Designing a Minibinder for a Tox-REase-9 Domain

How can a small helical protein grip a surface where greasy side chains lie among acidic and polar ones? Covering nonpolar atoms releases water, but covering a charge without giving it a partner is costly. This site, on a Tox-REase-9 domain-containing protein from Actinomycetes, presents that mixture across loops and a stretch of helix.

Target sequence: MSYKNALGAGCDFEVTLPSGLRPDAVDWKNRVVRELKSDAKSSQATGRRQLKQYVAELEEMTGQSWTGHLDTYKRFG

Starting binder, 94 residues: SPQANLKRFFLRFFRKLLRQANDSPRTIERLYEMVVDHLNVYIKALAAAGGEAADIARLKSFRAEAKRALRLGDVGKRGFRRYVRRLIAFIESM

A model of the two together, with the target as the first chain:
Amino acid sequence: MSYKNALGAGCDFEVTLPSGLRPDAVDWKNRVVRELKSDAKSSQATGRRQLKQYVAELEEMTGQSWTGHLDTYKRFG
Amino acid sequence: SPQANLKRFFLRFFRKLLRQANDSPRTIERLYEMVVDHLNVYIKALAAAGGEAADIARLKSFRAEAKRALRLGDVGKRGFRRYVRRLIAFIESM
């Protein structure tokens, strides 16, 4: 099941933030921004840093609290 | 309020774009692309914040105008600056 299908129609998958950053998904209604990374430790660390940047910009823009959520997929199969 | 915060945030950005315009068509093309990307975000965020339908429709009209300029290759400095000034004036009126 693709990431877009798993999250459903409530997320926006084609957002370029004003800074130029491109989160994998934005849920405007629930104020959640998501990033998809492999379960590699380094990939997860990168994703958490990216999410902090996304959240900071979305909070500055809206004046409201946002949640960053890291989604992972298994590399090893 | 979230609508007031959005207005302040995007006005600051669009005012800055006026200073970045020059005679290079490639630069103007890039600036129109940035306007489209920013309006995409503003429209979505404003709708989520309960913004007026008429305001959202007008922002969508400005976005369509920028997309049209890109599609037709109508990427001149004067036209871009005039377009952005109209957009700023509208947002200020919201």

Every structure here, and every verdict on binding, comes from computation rather than measurement. Each mutant is made from and compared with the template, the best design so far. All swaps are in the binder.

1. Problem: What does tyrosine in place of Phe9, in the binder's first helix, do? Solution: Predicted affinity is about the same. Either ring rests against the target's Pro18, Glu60 and Met61, and the added hydroxyl finds no steady partner. The template keeps Phe9.

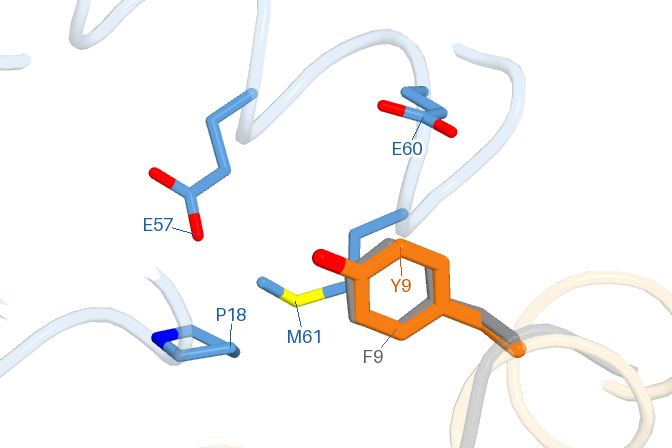
Tyrosine in place of Phe9 by target Pro18, Glu57, Glu60 and Met61, with the old side chain gray, the new one orange and target residues blue. The close-ups each come from a single predicted structure, whose polar contacts are dashed; the discussion ignores those that don't recur across predictions.

2. Problem: How does phenylalanine in place of Asn40, in the second helix, fare? Solution: The swap is computed to be favorable. Asparagine has no lasting hold on the target, whereas the ring reaches its Asp12 and Val15, probably covering more surface. The binder's Lys44 also settles against target Asp12. Phe40 enters the template.

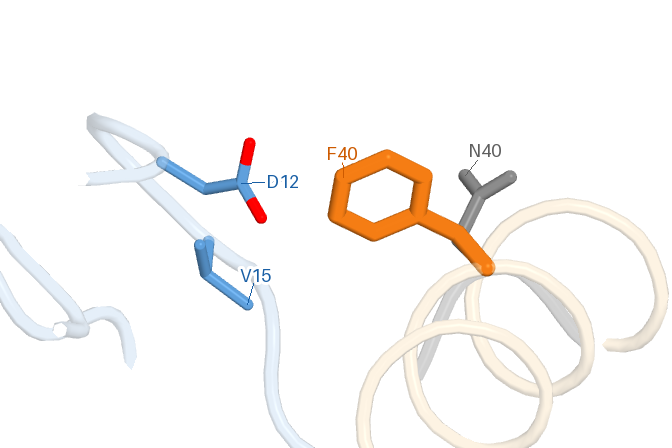
Phenylalanine in place of Asn40, with target Asp12 and Val15.

3. Problem: What follows from leucine in place of Ala48, further along that helix? Solution: It is expected to hurt badly. Alanine's methyl group sits against the target's Trp28, but with leucine no reliable bound arrangement emerges. There may be too little room beside the indole ring. Ala48 stays.

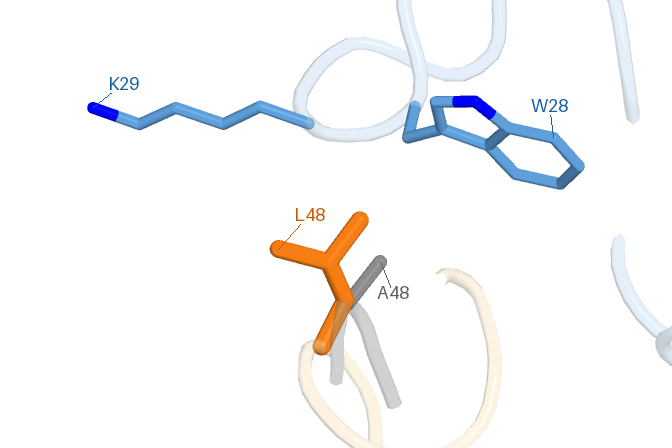
Leucine in place of Ala48, with target Trp28 and Lys29.

4. Problem: What about leucine in place of Phe40? Solution: Predicted affinity is much lower. The ring's contacts with target Asp12 and Val15 vanish, and leucine, like the original asparagine, makes no steady ones. Greasiness alone seems insufficient without the ring's reach and flat face. Phe40 remains.

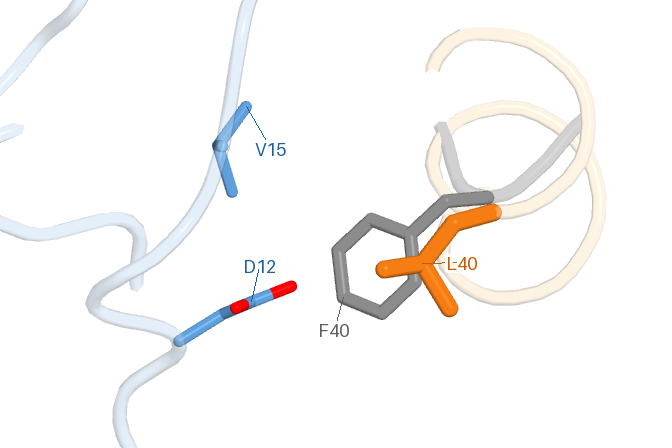
Leucine in place of Phe40, with target Asp12 and Val15.

5. Problem: How does the second helix respond to methionine in place of Ala49? Solution: This swap is expected to help. Alanine falls short of the target, while the long, flexible methionine touches its Thr62, plausibly extending the nonpolar edge of the interface. Met49 is carried forward.

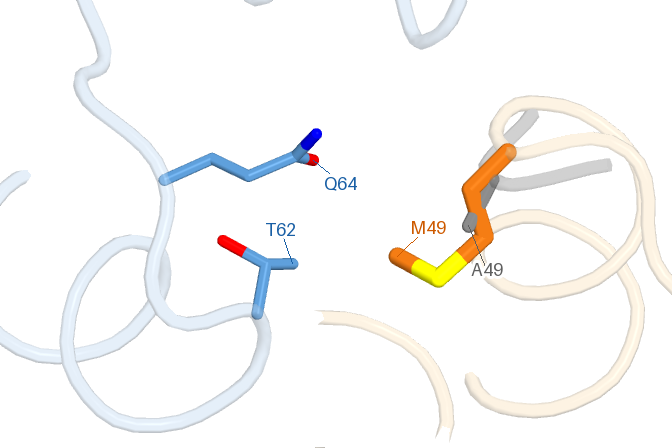
Methionine in place of Ala49, with target Thr62 and Gln64.

6. Problem: What comes of threonine in place of Asn5, tyrosine in place of Phe9 and glutamate in place of Thr27? Solution: Predicted affinity is higher. Tyr9 keeps the ring's contacts and now also touches and hydrogen-bonds to target Glu57. Thr5 retains target Thr62 but gives up asparagine's contact with Gly63 and its hydrogen bonds to the backbone of Glu60 and Met61. Position 27, in the second helix, stays clear of the target. Elsewhere, binder Phe13 gains target Pro18, Leu6 leaves target Thr62, and His38 loses a hydrogen bond to the target's Pro18 backbone. No single swap can take the credit, and tyrosine alone was neutral earlier. All three join the template.

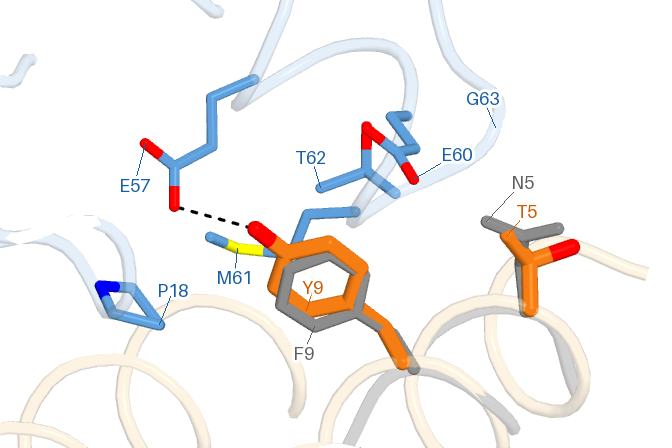
Tyrosine in place of Phe9 and threonine in place of Asn5, with target Pro18, Glu57 and Glu60 through Gly63.

7. Problem: What happens with arginine in place of Tyr9, glutamine in place of Lys44 and arginine in place of Ala48? Solution: The set is computed to be strongly unfavorable, and no dependable complex is modelled. It removes the ring lying on target Pro18 and Met61, takes away the charge paired with target Asp12, and puts bulk beside target Trp28. Any of these could be responsible. The template is unchanged.

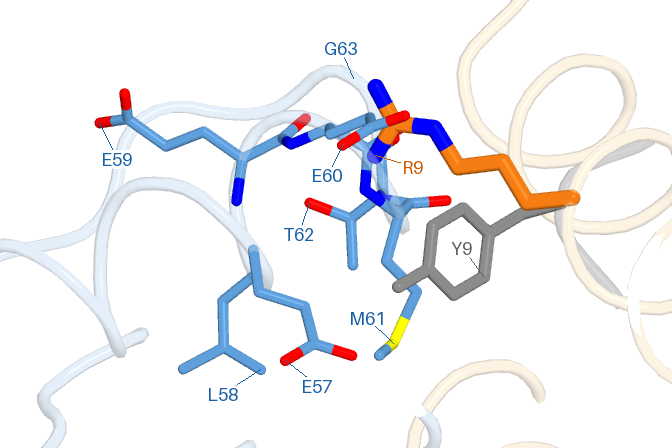
Arginine in place of Tyr9, laid onto the earlier design's pose, with target Glu57 through Gly63.

8. Problem: What is the effect of isoleucine in place of Phe10, in the first helix? Solution: Predicted affinity falls sharply. Phenylalanine lies against the target's Pro18 and Met61, but isoleucine holds neither, and binder Tyr9 no longer nestles against target Glu57. The shorter, branched chain probably cannot fill the ring's space. Phe10 is kept.

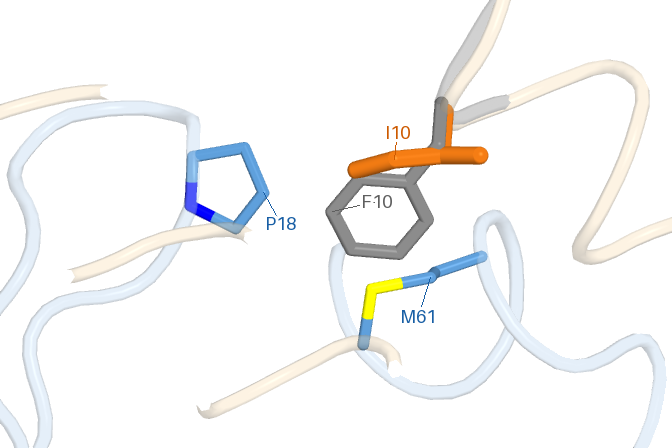
Isoleucine in place of Phe10, with target Pro18 and Met61.

9. Problem: One turn along, how does glutamate in place of Phe13 fare? Solution: It is computed to be favorable. Both side chains touch the target's Pro18, so that contact needs no ring here. Binder Thr5 gains target Gly63, while Tyr9 sits less closely against target Glu57. These small shifts do not clearly explain the gain. The template takes Glu13.

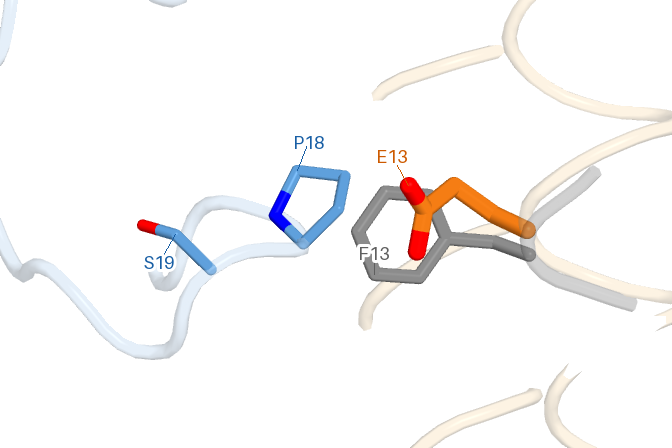
Glutamate in place of Phe13, with target Pro18 and Ser19.

10. Problem: What results from glutamine in place of Pro2, serine in place of Asp37 and methionine in place of Lys44? Solution: Together they are expected to hurt. Gln2 adds a hydrogen bond to its existing target neighbor, Gln64, and Ser37 trades a touch on target Thr16 for a hydrogen bond to its backbone. Met44 still meets target Asp12 and Trp28 but cannot form lysine's salt bridge. Binder Thr5 loses target Gly63, and Leu6 its backbone hydrogen bond with target Met61. The new bonds apparently fail to repay these losses, and none of the swaps is kept.

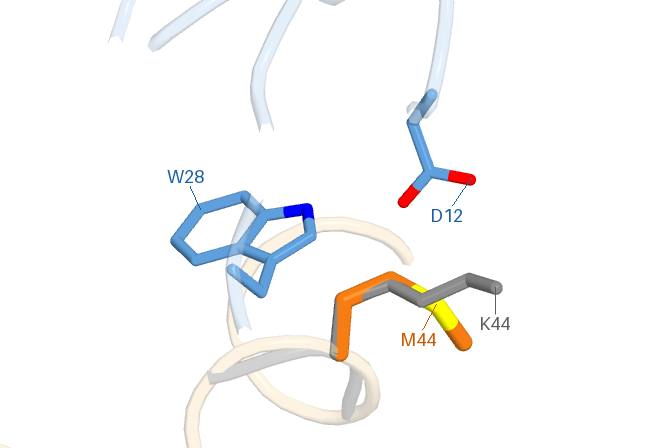
Methionine in place of Lys44, with target Asp12 and Trp28.

11. Problem: And glutamine in place of Phe10, arginine in place of Lys44 and valine in place of Ala48? Solution: Predicted affinity is far lower. Gln10 loses target Pro18 and only grazes Met61. Arg44 preserves lysine's contacts, and Val48 touches target Lys29 as well as Trp28. Binder Thr5, Leu6 and Glu13 each lose a contact. Earlier single swaps make positions 10 and 48 the likely causes. The template stands.

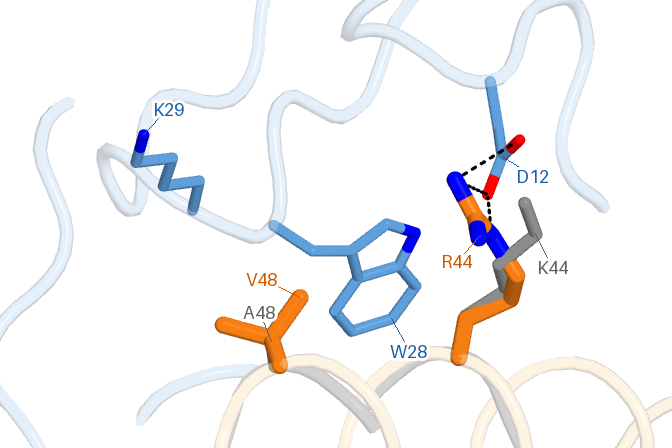
Arginine in place of Lys44 and valine in place of Ala48, with target Asp12, Trp28 and Lys29.

12. Problem: What does aspartate in place of Ala45, in the second helix, bring? Solution: It is computed to be highly unfavorable. Alanine fits against the target's Trp28, whereas the mutant has no trustworthy binding pose. A larger, charged group would probably be crowded and stripped of water there. Ala45 stays.

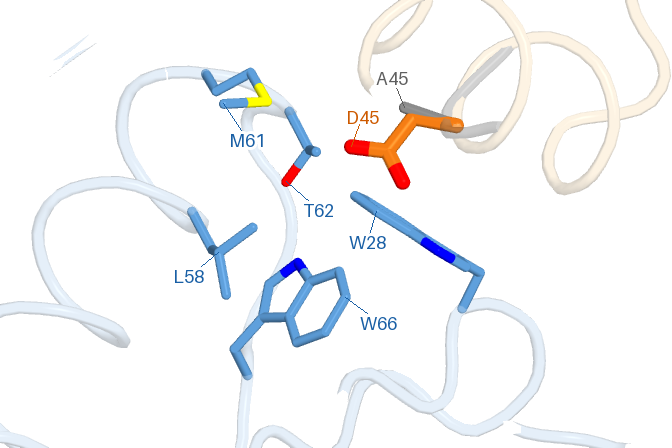
Aspartate in place of Ala45, laid onto the earlier design's pose, with target Trp28, Leu58, Met61, Thr62 and Trp66.

13. Problem: How does isoleucine in place of Met49 compare? Solution: Predicted affinity hardly moves. Isoleucine gives up target Thr62 and just brushes Gln64, while binder Leu6 picks up Thr62. Binder Pro2 and Thr5 lose target Gln64 and Gly63, respectively, and Leu6 loses its backbone hydrogen bond. This edge seems able to rearrange at little cost. Met49 is retained.

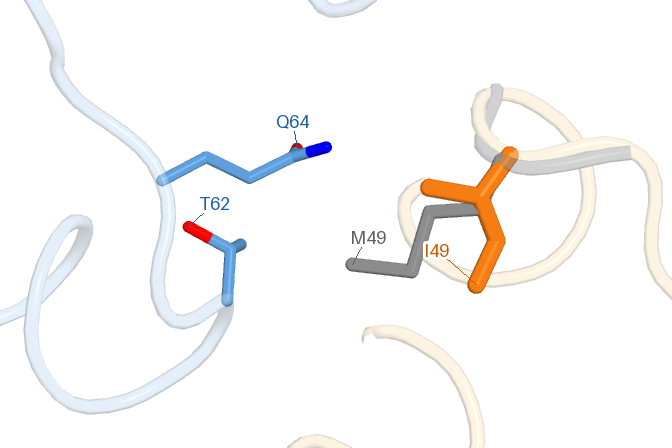
Isoleucine in place of Met49, with target Thr62 and Gln64.

14. Problem: What about glutamate in place of Val41, in the second helix? Solution: It is expected to hurt severely. Valine contacts both Trp28 and Met61 of the target, and with glutamate the binder finds no convincing placement. Burying a carboxylate against these nonpolar groups is the likely penalty. Val41 remains.

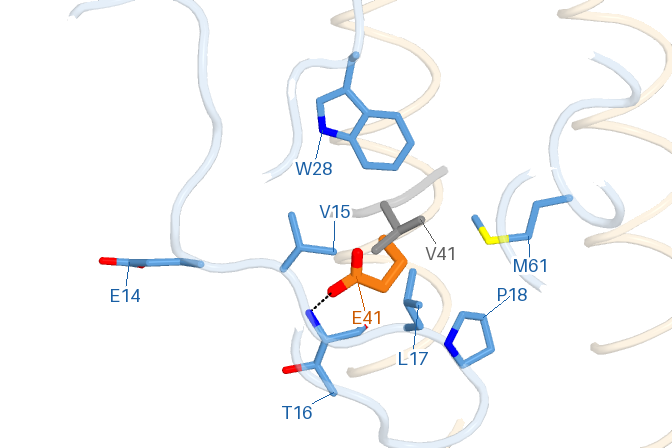
Glutamate in place of Val41, laid onto the earlier design's pose, with target Glu14 through Pro18, Trp28 and Met61.

15. Problem: What does arginine in place of Lys44 do by itself? Solution: It is computed to be neutral. Both residues lie along target Trp28 and Asp12 and form a salt bridge with the latter, so either long cation seems suitable. This points further to the other swaps in mutant 11. The template keeps lysine.

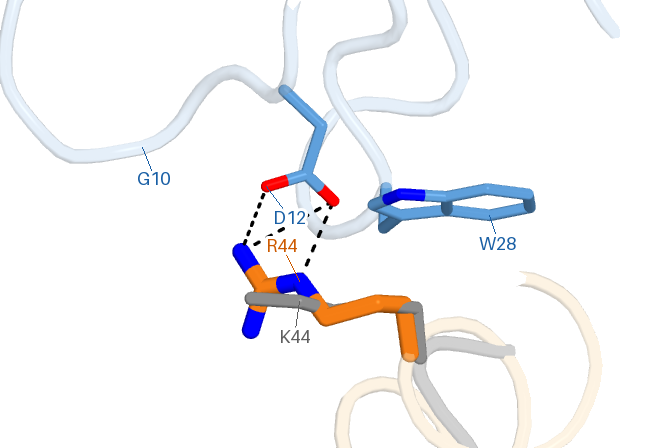
Arginine in place of Lys44, with target Gly10, Asp12 and Trp28.

16. Problem: How does tryptophan in place of Ala45 fare? Solution: Predicted affinity drops steeply. Alanine touches only target Trp28, while tryptophan also reaches Arg31, Thr62 and Trp66. However, binder Pro2 loses target Gln64, and Thr5 loses Thr62 and Gly63. The bulky ring may pry the first helix's end away. Taken with aspartate's result, this suggests a tight space, and Ala45 is kept.

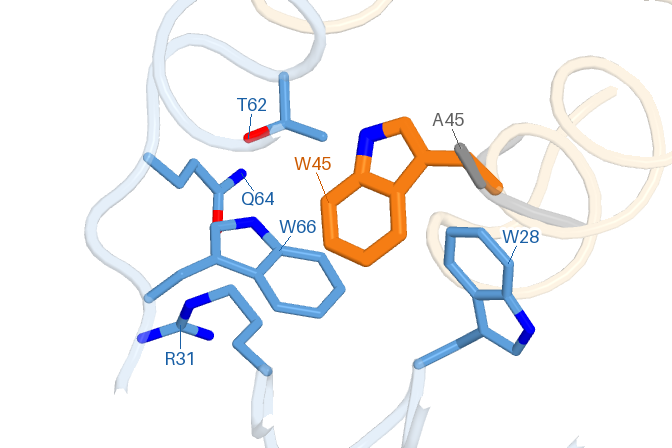
Tryptophan in place of Ala45, with target Trp28, Arg31, Thr62, Gln64 and Trp66.

17. Problem: What follows from glutamine in place of Val41, arginine in place of Lys44 and glutamate in place of Ala48? Solution: The combination is computed to be very unfavorable. Gln41 keeps target Trp28 but trades Met61 for Val15, Leu17 and a hydrogen bond to the Thr16 backbone, while binder Asp37 loses that threonine. Arg44 maintains the salt bridge, and Glu48 meets target Trp28 and Lys29. Since arginine alone is neutral, the larger polar groups at 41 and 48 are the probable causes. Nothing is carried forward.

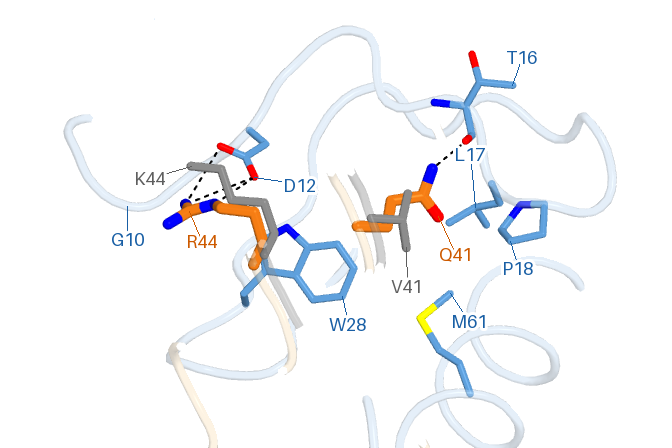
Glutamine in place of Val41 and arginine in place of Lys44, with target Gly10, Asp12, Thr16, Leu17, Pro18, Trp28 and Met61.

18. Problem: What is the effect of tyrosine in place of Arg12, in the binder's first helix? Solution: It is expected neither to help nor to hurt. Arginine's salt bridge with target Glu60 disappears, and tyrosine makes no lasting contact. Perhaps water competes for this ion pair, leaving it worth little. Arg12 stays.

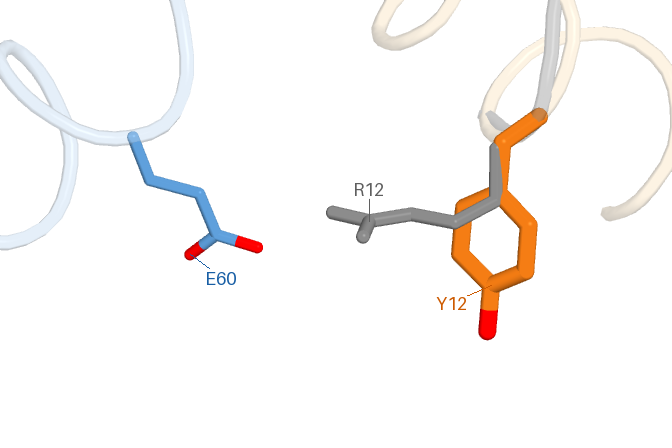
Tyrosine in place of Arg12, with target Glu60.

19. Problem: What happens with phenylalanine in place of Tyr9? Solution: Predicted affinity is essentially unchanged. The hydrogen bond to target Glu57 goes, but the ring still covers target Pro18, Glu60 and Met61. As in mutant 1, the hydroxyl appears dispensable. The template retains Tyr9.

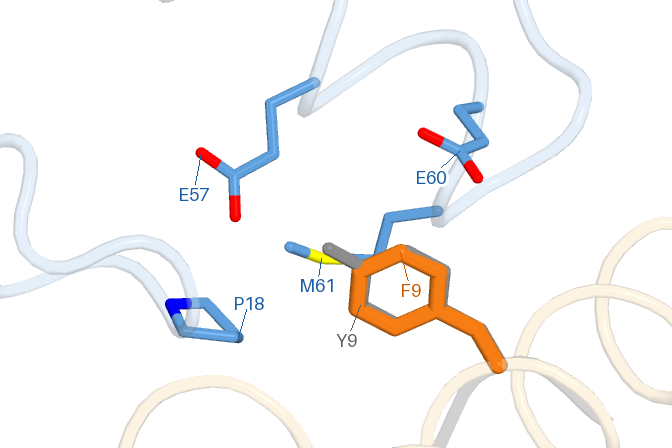
Phenylalanine in place of Tyr9, with target Pro18, Glu57, Glu60 and Met61.

The best design overall is mutant 9, which carries Thr5, Tyr9, Glu13, Glu27, Phe40 and Met49. Its interface is modelled with confidence, and its predicted affinity is far higher than that of the starting binder.

Final sequence: SPQATLKRYFLREFRKLLRQANDSPREIERLYEMVVDHLFVYIKALAAMGGEAADIARLKSFRAEAKRALRLGDVGKRGFRRYVRRLIAFIESM

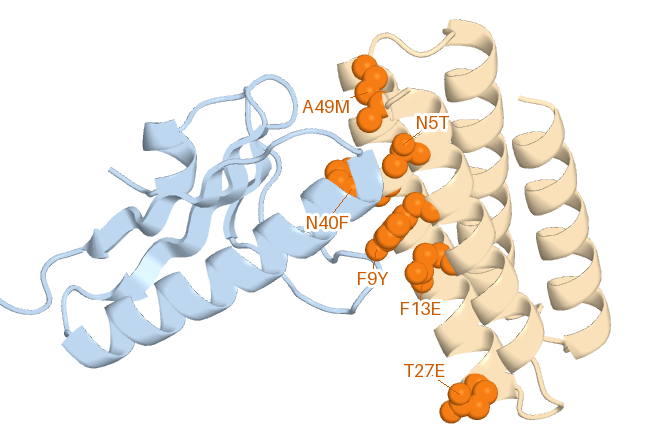
The whole final complex, with the target pale blue, the binder pale orange and side chains that differ from the start as orange spheres.

What does this target want? The predictions favor a nonpolar core built around its Pro18, Trp28 and Met61. On the binder's first helix, that means phenylalanine at 10 and either phenylalanine or tyrosine at 9. On the second, it means valine at 41 and small alanines at 45 and 48, all against target Trp28. Beside target Asp12, the predictions favor phenylalanine at 40 and a long cation at 44, though that charge is only ever removed alongside other swaps.

The edges look more forgiving. Methionine or isoleucine serves at binder position 49, glutamate is preferred to phenylalanine at 13, and the salt bridge from binder Arg12 appears optional. The predictions argue against charge at 41 or 45, bulk at 45 or 48, and smaller aliphatic chains replacing the rings at 10 and 40. Extra contacts are not expected to pay when they disturb the fit around them.